# Editing an antibody against a Streptomyces excisionase

The target was an excisionase family DNA binding protein from Streptomyces: MTDPTPELWTRDDIATHLGIAPGSVRRWISRHQVPRVDFVEVAGRPMARYRAADVRTAAASAPGRGARTDRPRA

The starting antibody Fv, numbered sequentially along each chain, was: VH: QVQLQQSGPELVRPGVSVKISCKGSGYTFTDDSYHWVKQSHAKSLEWIGVFDAEFDFINYNQKFKGRATMTVDKSSSTAYMELARLTSEDSAIYYCARDPYDDDLKISTWYWGQGTSVTVSS VL: DIVLTQSPASLAVSLGQRATISCRASESVKYGTINHMNWFQQKPGQPPKLLISAASRLESGVPARFIGSGSGTDFSLNIHPVEEDDTAMYFCQQNYRIQTTFGGGTKLEIK

In silico complex, binder last:
């Protein structure tokens, strides 16, 4: 039996999905109480990762949130 | 302007422990990482470890693992580093450094406390 | 650990001239477009002070005569024109890895 690999998002992935600046993601995560899954090391720091499904659920529940946009990352 | 205030100088005997405090003010303490660095008389800088207060993540330089213990008291905005089983080679200035990460710019910068002198005399 | 080799260990420069300090990393410290190399100045009796972040980004309040450059493994700090206030130790630091490391330092004196 194989375990499905969950789609995991960094703060940058979440920023892209929500259409907000990466620097705003920490507060959004805290406000919506999205649980952290794990860390990866990125450029000298632990970088938290979140389940994409949990982010989508939180975003769909928020009043006045716009639809996700798929914009190229810089 | 970030302000980090470290505890005062320590004069101790070999074999004991020292615990240094580093109190932050003027920012949200739990958003950042706190590093500890030793500066010996040869002026070299040696990283001891990091406590990331956002994630409660800890990483030590292997040379200090087992002797150094870093903790954080979030309610008082204070980081601590305890160094055990001191010898004369531990006589140094010990710094804490705040490491805020800018998620927009993808850079990390360091702001240092004033340092704590530890003298181990036999 | 990423080893940072600074050169020279000490440097005496006439007032108004150029000081050049180099820092070579044992492996690349570049992630994406960002070079994770900092430069610090430490005057006698003081903690280190950040001058340059991300190899070339000048920190607020630092004079424009401090110029950081380089990429990947090879970095330099240029000070021009050198002023008397620049007498200090200078350190490079990589924060590309969690296990951060420092160069051995360069003592700058005004002759």
């Amino acid at each position: 039996m194989t375990d499905p690999t969950p789609e995991l998002w960094t703060r940058d992935d979440i920023a892209t999905h929500l259409g907000i600046a990466p620097g705003s993601v920490r507060r959004w995560i805290s406000r919506h109480q999205v649980p952290r899954v794990d860390f990866v090391e990125v450029a000298g720091r632990p970088m938290a990762r979140y389940r994409a499904a949990d982010v989508r659920t939180a975003a769909a529940s928020a009043p006045g949130r716009g639809a996700r946009t798929d914009r190229p990352r810089a | 302007q970030v302000q980090l205030q470290q505890s005062g100088p320590e004069l101790v005997r070999p074999g004991v422990s020292v615990k240094i405090s580093c109190k932050g003010s003027g920012y949200t303490f739990t958003d950042d990482s706190y590093h500890w660095v030793k500066q010996s008389h040869a002026k070299s800088l040696e990283w001891i470890g990091v406590f990331d207060a956002e994630f409660d993540f800890i990483n030590y330089n292997q040379k200090f693992k087992g002797r150094a213990t870093m903790t954080v008291d979030k309610s008082s905005s204070t980081a601590y580093m305890e160094l055990a089983r001191l010898t004369s080679e531990d006589s140094a200035i010990y710094y804490c450094a705040r490491d805020p990460y800018d998620d927009d710019l993808k850079i990390s910068t360091w702001y240092w406390g004033q340092g704590t002198s530890v003298t181990v005399s036999s | 650990d990423i080893v940072l080799t600074q050169s020279p260990a000490s440097l005496a420069v006439s007032l108004g001239q150029r000081a050049t300090i180099s820092c070579r990393a044992s492996e690349s410290v570049k992630y994406g477009t960002i070079n994770h190399m900092n430069w610090f100045q430490q005057k006698p009796g003081q903690p280190p002070k950040l001058l340059i972040s991300a190899a070339s980004r000048l920190e607020s309040g630092v004079p424009a005569r401090f110029i950081g450059s380089g990429s990947g493994t090879d970095f330099s700090l240029n000070i021009h024109p050198v002023e008397e206030d620049d007498t200090a130790m200078y350190f490079c630091q990589q924060n590309y890895r969690i296990q951060t490391t420092f160069g051995g330092g360069t003592k700058l004196e005004i002759k």

Every structure and binding outcome here came from computation rather than experiment.

## 1. Heavy-chain F55T + D103S

The binder with heavy-chain F55T + D103S was expected to bind less avidly than the parent, our starting design. In CDR-H2, Phe55 had rested against target Arg36, Phe39 and Ala48; threonine kept Phe39 and hydrogen-bonded to Arg36's backbone. In CDR-H3, serine gave up Asp103's salt bridges to target Arg11 and Arg26, a plausible cost.

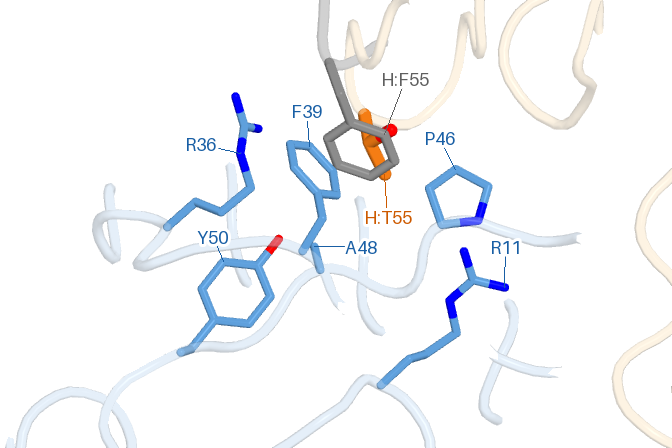
Heavy-chain F55T near target Arg36, Phe39 and Ala48, with the old side chain gray, the new one orange and target residues blue. Dashes in these pictures mark polar contacts in a single prediction; the discussion ignores those that don't recur across predictions.

## 2. Heavy-chain F55Y + F57E

Heavy-chain F55Y + F57E was predicted to weaken binding greatly. Phe55 acquired a hydroxyl, and Phe57, which had leaned on target Pro46, became charged. This largely nonpolar patch may have disfavored those polar groups, but no reliable pose emerged to confirm it.

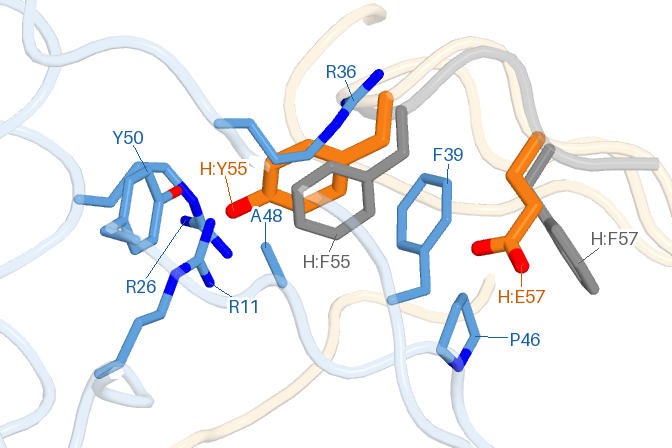
Heavy-chain F55Y + F57E laid onto the parent's pose, near target Phe39, Pro46 and Ala48.

## 3. Heavy-chain D99Q + D103W

With heavy-chain D99Q + D103W, the binder was predicted to hold about as strongly as the parent, which we kept. Gln99 traded a salt bridge to target Arg45 for packing and backbone hydrogen bonds at Arg45 and Ala43. Trp103 also surrendered salt bridges, but lay against target Arg11 and Pro22. The new contacts perhaps offset the lost charges.

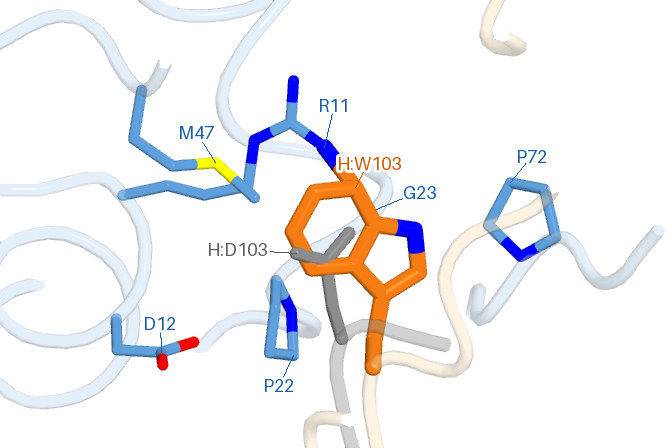
Heavy-chain D103W near target Arg11 and Pro22, with the parent laid onto the new pose.

## 4. Heavy-chain S33Q + E54V

The binder with heavy-chain S33Q + E54V was expected to bind less avidly than the parent. Ser33 had only grazed target Arg45, while Glu54 had paired with target Arg11 and Arg26. Valine could not supply that charge, a possible explanation, although the variant's pose was uncertain.

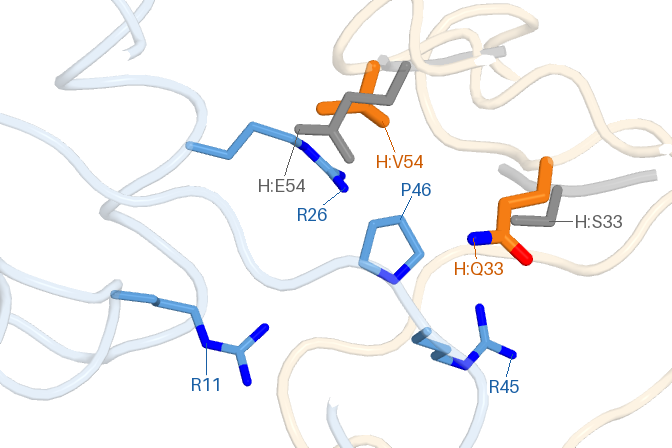
Heavy-chain S33Q + E54V near target Arg11, Arg26 and Arg45.

## 5. Heavy-chain D52Q + Y101R

Heavy-chain D52Q + Y101R left predicted binding about as it was, and the parent stayed. Gln52 kept touching target Pro46 but lost the salt bridge to Arg45. Arg101 left tyrosine's place against target Arg45 and settled beside Arg26, despite their like charges. New backbone hydrogen bonds from heavy-chain Pro100 and Asp103 may have compensated.

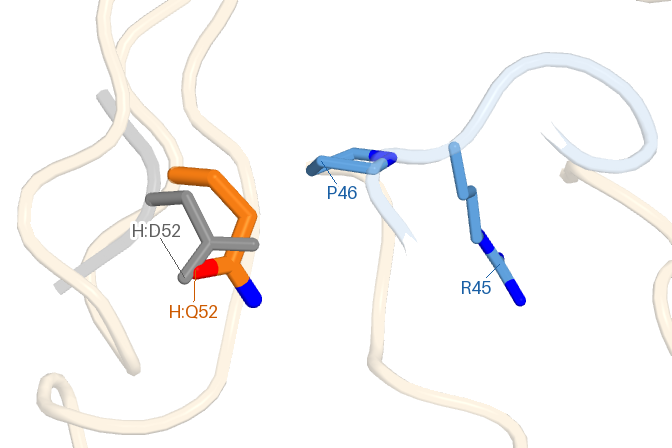
Heavy-chain D52Q near target Arg45 and Pro46.

## 6. Heavy-chain D31P + D103N

Once edited by heavy-chain D31P + D103N, the binder was predicted to bind less strongly. Both aspartates had formed salt bridges with target Arg26, and Asp103 also with Arg11. Removing negative charge there plausibly hurt, but the model could not place this variant dependably.

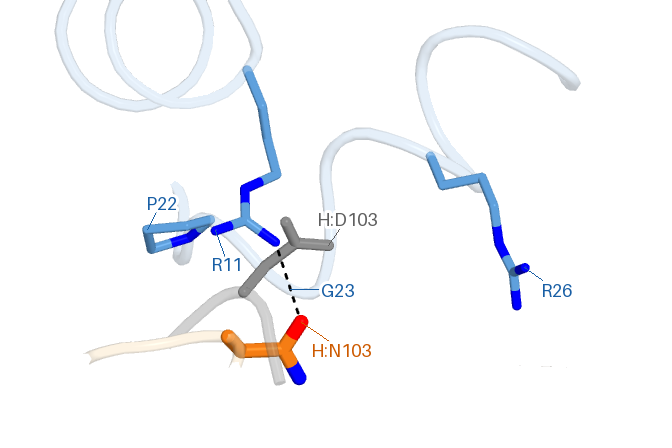
Heavy-chain D103N near target Arg11, Pro22 and Arg26.

## 7. Heavy-chain F55L + light-chain G32K

The binder with heavy-chain F55L + light-chain G32K was expected to bind more avidly, and became the parent. Leu55 stayed against target Arg36, exchanging Phe39 and Ala48 for Pro46. Light-chain position 32 made no lasting contact before or after. Heavy-chain Asp31 and Asp52 actually lost salt bridges, so the contacts did not explain the gain.

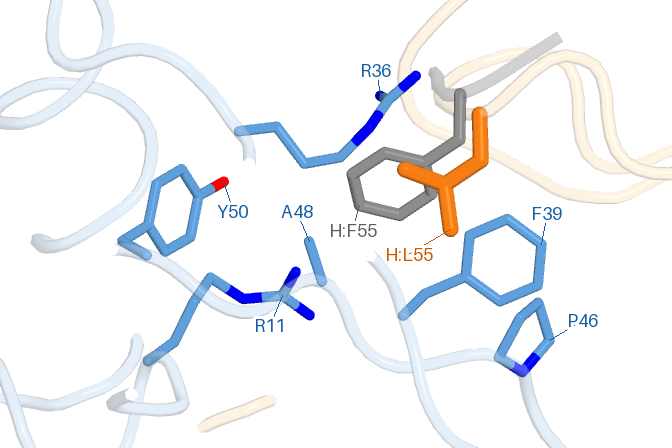
Heavy-chain F55L near target Arg36, Phe39, Pro46 and Ala48.

## 8. Light-chain R97F + I98D

Light-chain R97F + I98D was predicted to weaken binding sharply. In CDR-L3, Arg97 had merely brushed the target, whereas Ile98 had nestled against target Glu41, Gly44 and Arg45. An aspartate might have repelled Glu41, though without a trustworthy pose that remained an inference.

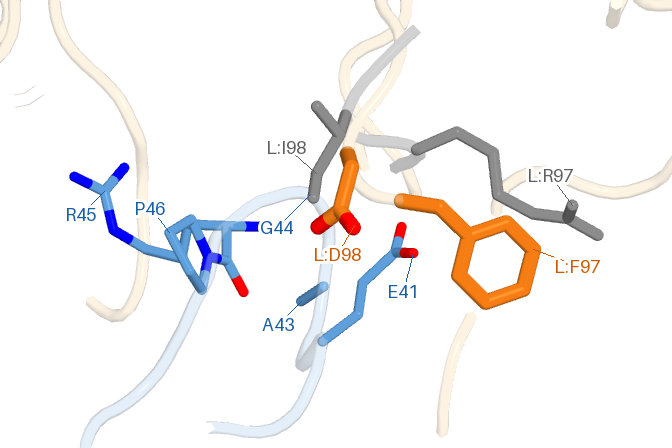
Light-chain R97F + I98D laid onto the parent's pose, near target Glu41, Gly44 and Arg45.

## 9. Heavy-chain Y101W + D104F

With heavy-chain Y101W + D104F, the binder was predicted to bind less strongly than the parent. Trp101 extended tyrosine's contact with target Arg45 to Ala43 and Met47. Phe104, however, lost aspartate's hydrogen bond to the backbone of target Gly23 and found no steady partner. That loss may have outweighed the broader packing.

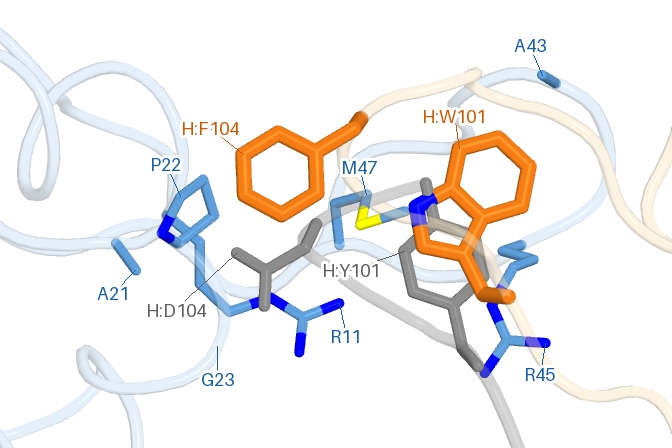
Heavy-chain Y101W + D104F near target Gly23, Ala43, Arg45 and Met47.

## 10. Heavy-chain D104F + S108P

The binder with heavy-chain D104F + S108P was expected to bind less avidly than the parent. Here Phe104 reached target Arg11, Asp12 and Pro22, but again lacked the bond to Gly23. Proline also removed Ser108's hydrogen bond to target Arg45. Added packing seemed a poor exchange for these polar links.

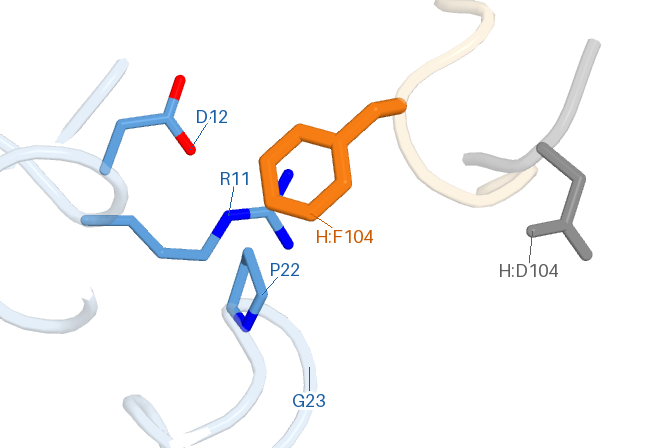
Heavy-chain D104F near target Arg11, Asp12 and Pro22, with the parent laid onto the new pose.

## 11. Heavy-chain L55T + light-chain Y96V

Heavy-chain L55T + light-chain Y96V strengthened predicted binding, giving us a new parent. Thr55 only skimmed target Arg36 and Pro46, where leucine had packed. Val96 preserved tyrosine's hydrogen bond to target Gly44, which ran between backbones and needed no ring. Heavy-chain Tyr101 gained contact with target Met47, which possibly helped. Threonine's presence here also suggested that D103S had been the liability in variant 1.

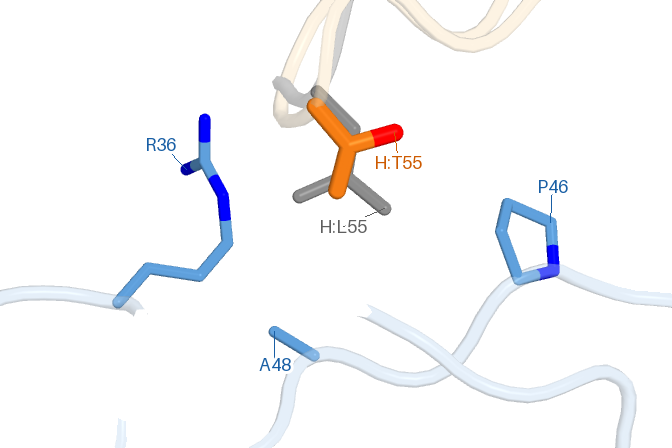
Heavy-chain L55T near target Arg36, Pro46 and Ala48.

## 12. Heavy-chain E54D + light-chain V96Y

Edited by heavy-chain E54D + light-chain V96Y, the binder was predicted to bind less strongly. The shorter Asp54 still paired with target Arg26 but no longer with Arg11, suggesting that reach mattered. Tyr96 kept the backbone bond to target Gly44, while heavy-chain Tyr101 lost target Met47. Either edit could have been responsible.

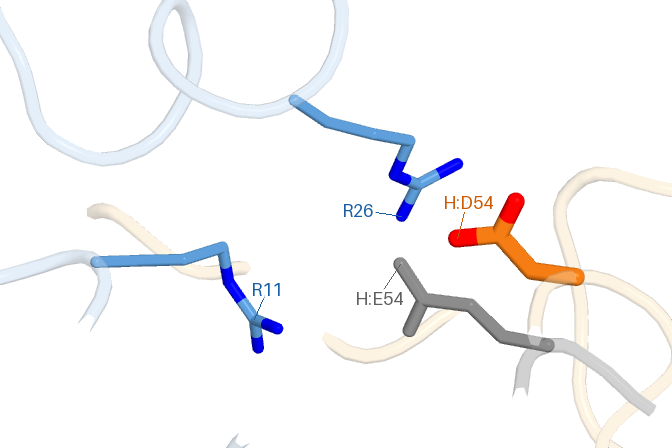
Heavy-chain E54D near target Arg11 and Arg26.

## 13. Heavy-chain Y101I + light-chain R97Y

The binder with heavy-chain Y101I + light-chain R97Y was expected to bind far less avidly than the parent. Tyr101 had lain against target Arg45 and Met47; Arg97 had just grazed target Gly44. Isoleucine may have lacked the reach, but the pose was unresolved, and light-chain Arg97 had also been replaced in an earlier steep decline.

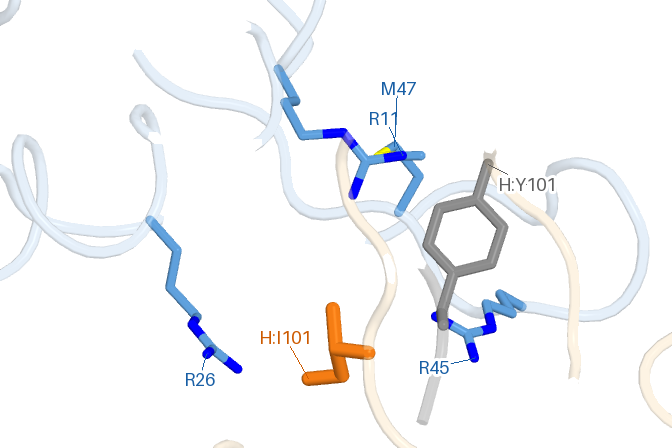
Heavy-chain Y101I near target Arg45 and Met47.

## 14. Heavy-chain Y101E + light-chain I98V

Heavy-chain Y101E + light-chain I98V was predicted to weaken binding greatly, and yielded no dependable pose. Glutamate could in principle have paired with target Arg45, but it lacked tyrosine's broad face. Valine shortened the side chain that had touched target Glu41 and Gly44. Lost packing at either site was a possible cause.

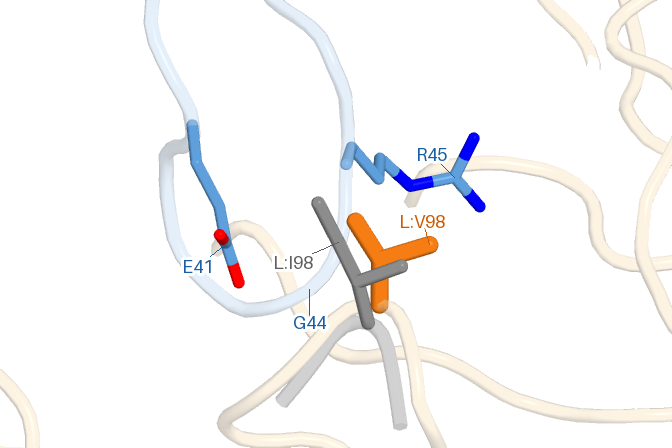
Light-chain I98V near target Glu41, Gly44 and Arg45.

## 15. Heavy-chain Y101W + D104Y

With heavy-chain Y101W + D104Y, the binder was predicted to bind less strongly than the parent. Trp101 added target Ala43 to Arg45 and Met47, while Tyr104 leaned on target Pro22 instead of bonding to Gly23. A ring at heavy-chain 104 again accompanied a decline, which suggested that aspartate suited the site better.

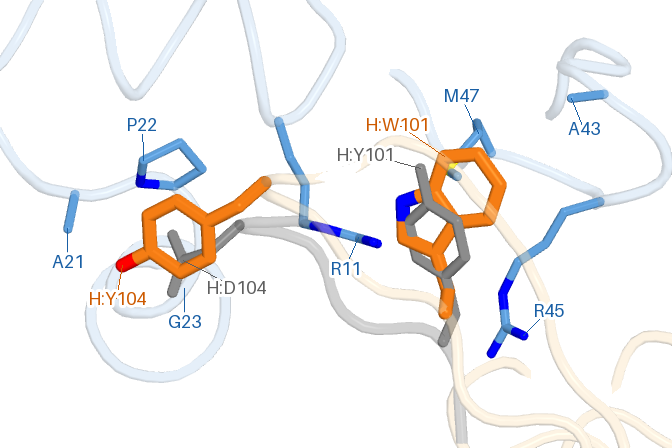
Heavy-chain Y101W + D104Y near target Pro22, Gly23, Arg45 and Met47.

## 16. Heavy-chain P100V + L105T

The binder with heavy-chain P100V + L105T was expected to bind more avidly, and became the parent. Neither position held a steady target contact before or after, so contacts offered no explanation. The edits might have changed how CDR-H3 presented its other side chains.

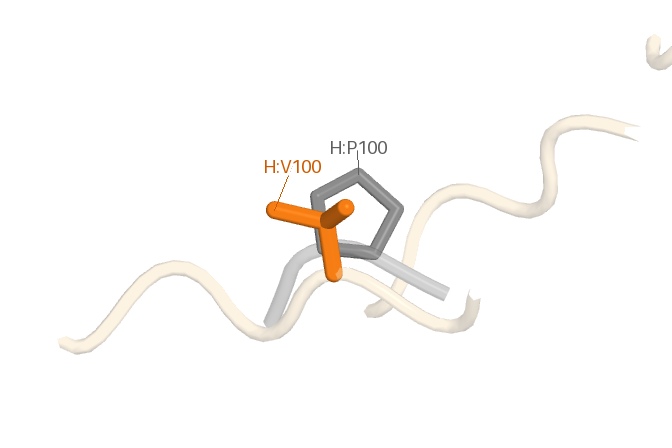
Heavy-chain P100V, with no target residue close enough to be drawn.

## 17. Heavy-chain Y101K + light-chain I98V

Heavy-chain Y101K + light-chain I98V was predicted to weaken binding greatly. Lys101 kept target Arg45, lost Met47 and approached the like charge of Arg26. Val98 retained target Glu41 and Gly44 and added Arg45, while heavy-chain Thr55 and Phe57 lost some packing. This pointed toward lysine, although Arg101 had been tolerated in variant 5 and I98V was never tested alone.

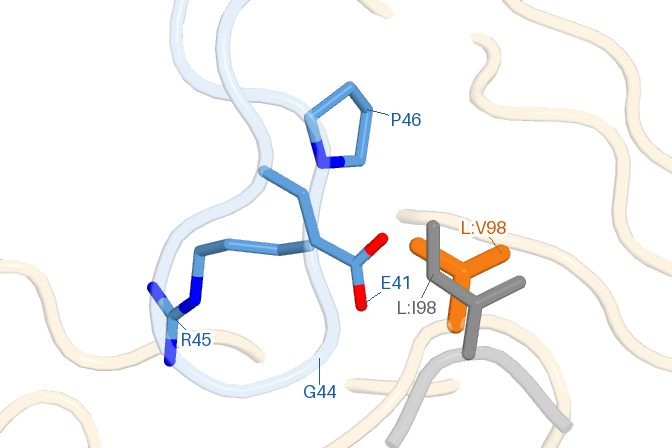
Light-chain I98V near target Glu41, Gly44 and Arg45.

## What the predictions favored

Variant 16 was the best overall, predicted to bind far better than the start, with a confidently modelled interface. It carried heavy-chain F55T, P100V and L105T, and light-chain G32K and Y96V: VH: QVQLQQSGPELVRPGVSVKISCKGSGYTFTDDSYHWVKQSHAKSLEWIGVFDAETDFINYNQKFKGRATMTVDKSSSTAYMELARLTSEDSAIYYCARDVYDDDTKISTWYWGQGTSVTVSS VL: DIVLTQSPASLAVSLGQRATISCRASESVKYKTINHMNWFQQKPGQPPKLLISAASRLESGVPARFIGSGSGTDFSLNIHPVEEDDTAMYFCQQNVRIQTTFGGGTKLEIK

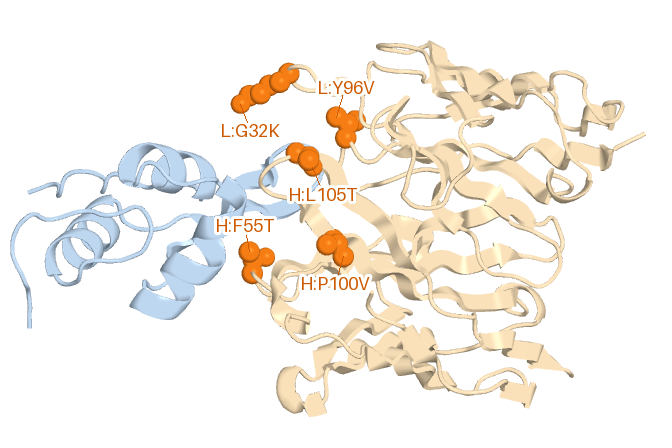
The final complex, with the target pale blue, the binder pale orange and side chains changed from the start as orange spheres.

Although edits always came in pairs, the predictions broadly favored acids facing the target's arginines: heavy-chain Asp31, Glu54 and Asp103 at Arg26, the latter two also at Arg11, and Asp99 at Arg45. They favored keeping heavy-chain Asp104 at target Gly23, Ser108 at Arg45, and the untested Lys106 at Asp12.

For packing, they favored heavy-chain Tyr101 against target Arg45 and Met47, Phe57 against Phe39 and Pro46, and a modest side chain such as threonine at 55. Light-chain Ile98, the backbone of Val96 and the unedited Tyr31 covered target Glu41 through Gly44.

The edits to avoid, by these predictions, were those that shortened or neutralized heavy-chain Glu54, put a small neutral residue at 103 or a ring at 104, or replaced Tyr101 with isoleucine, glutamate or lysine. Acids at heavy-chain 57 or light-chain 98, and rings at light-chain 97, appeared only in variants with large predicted losses.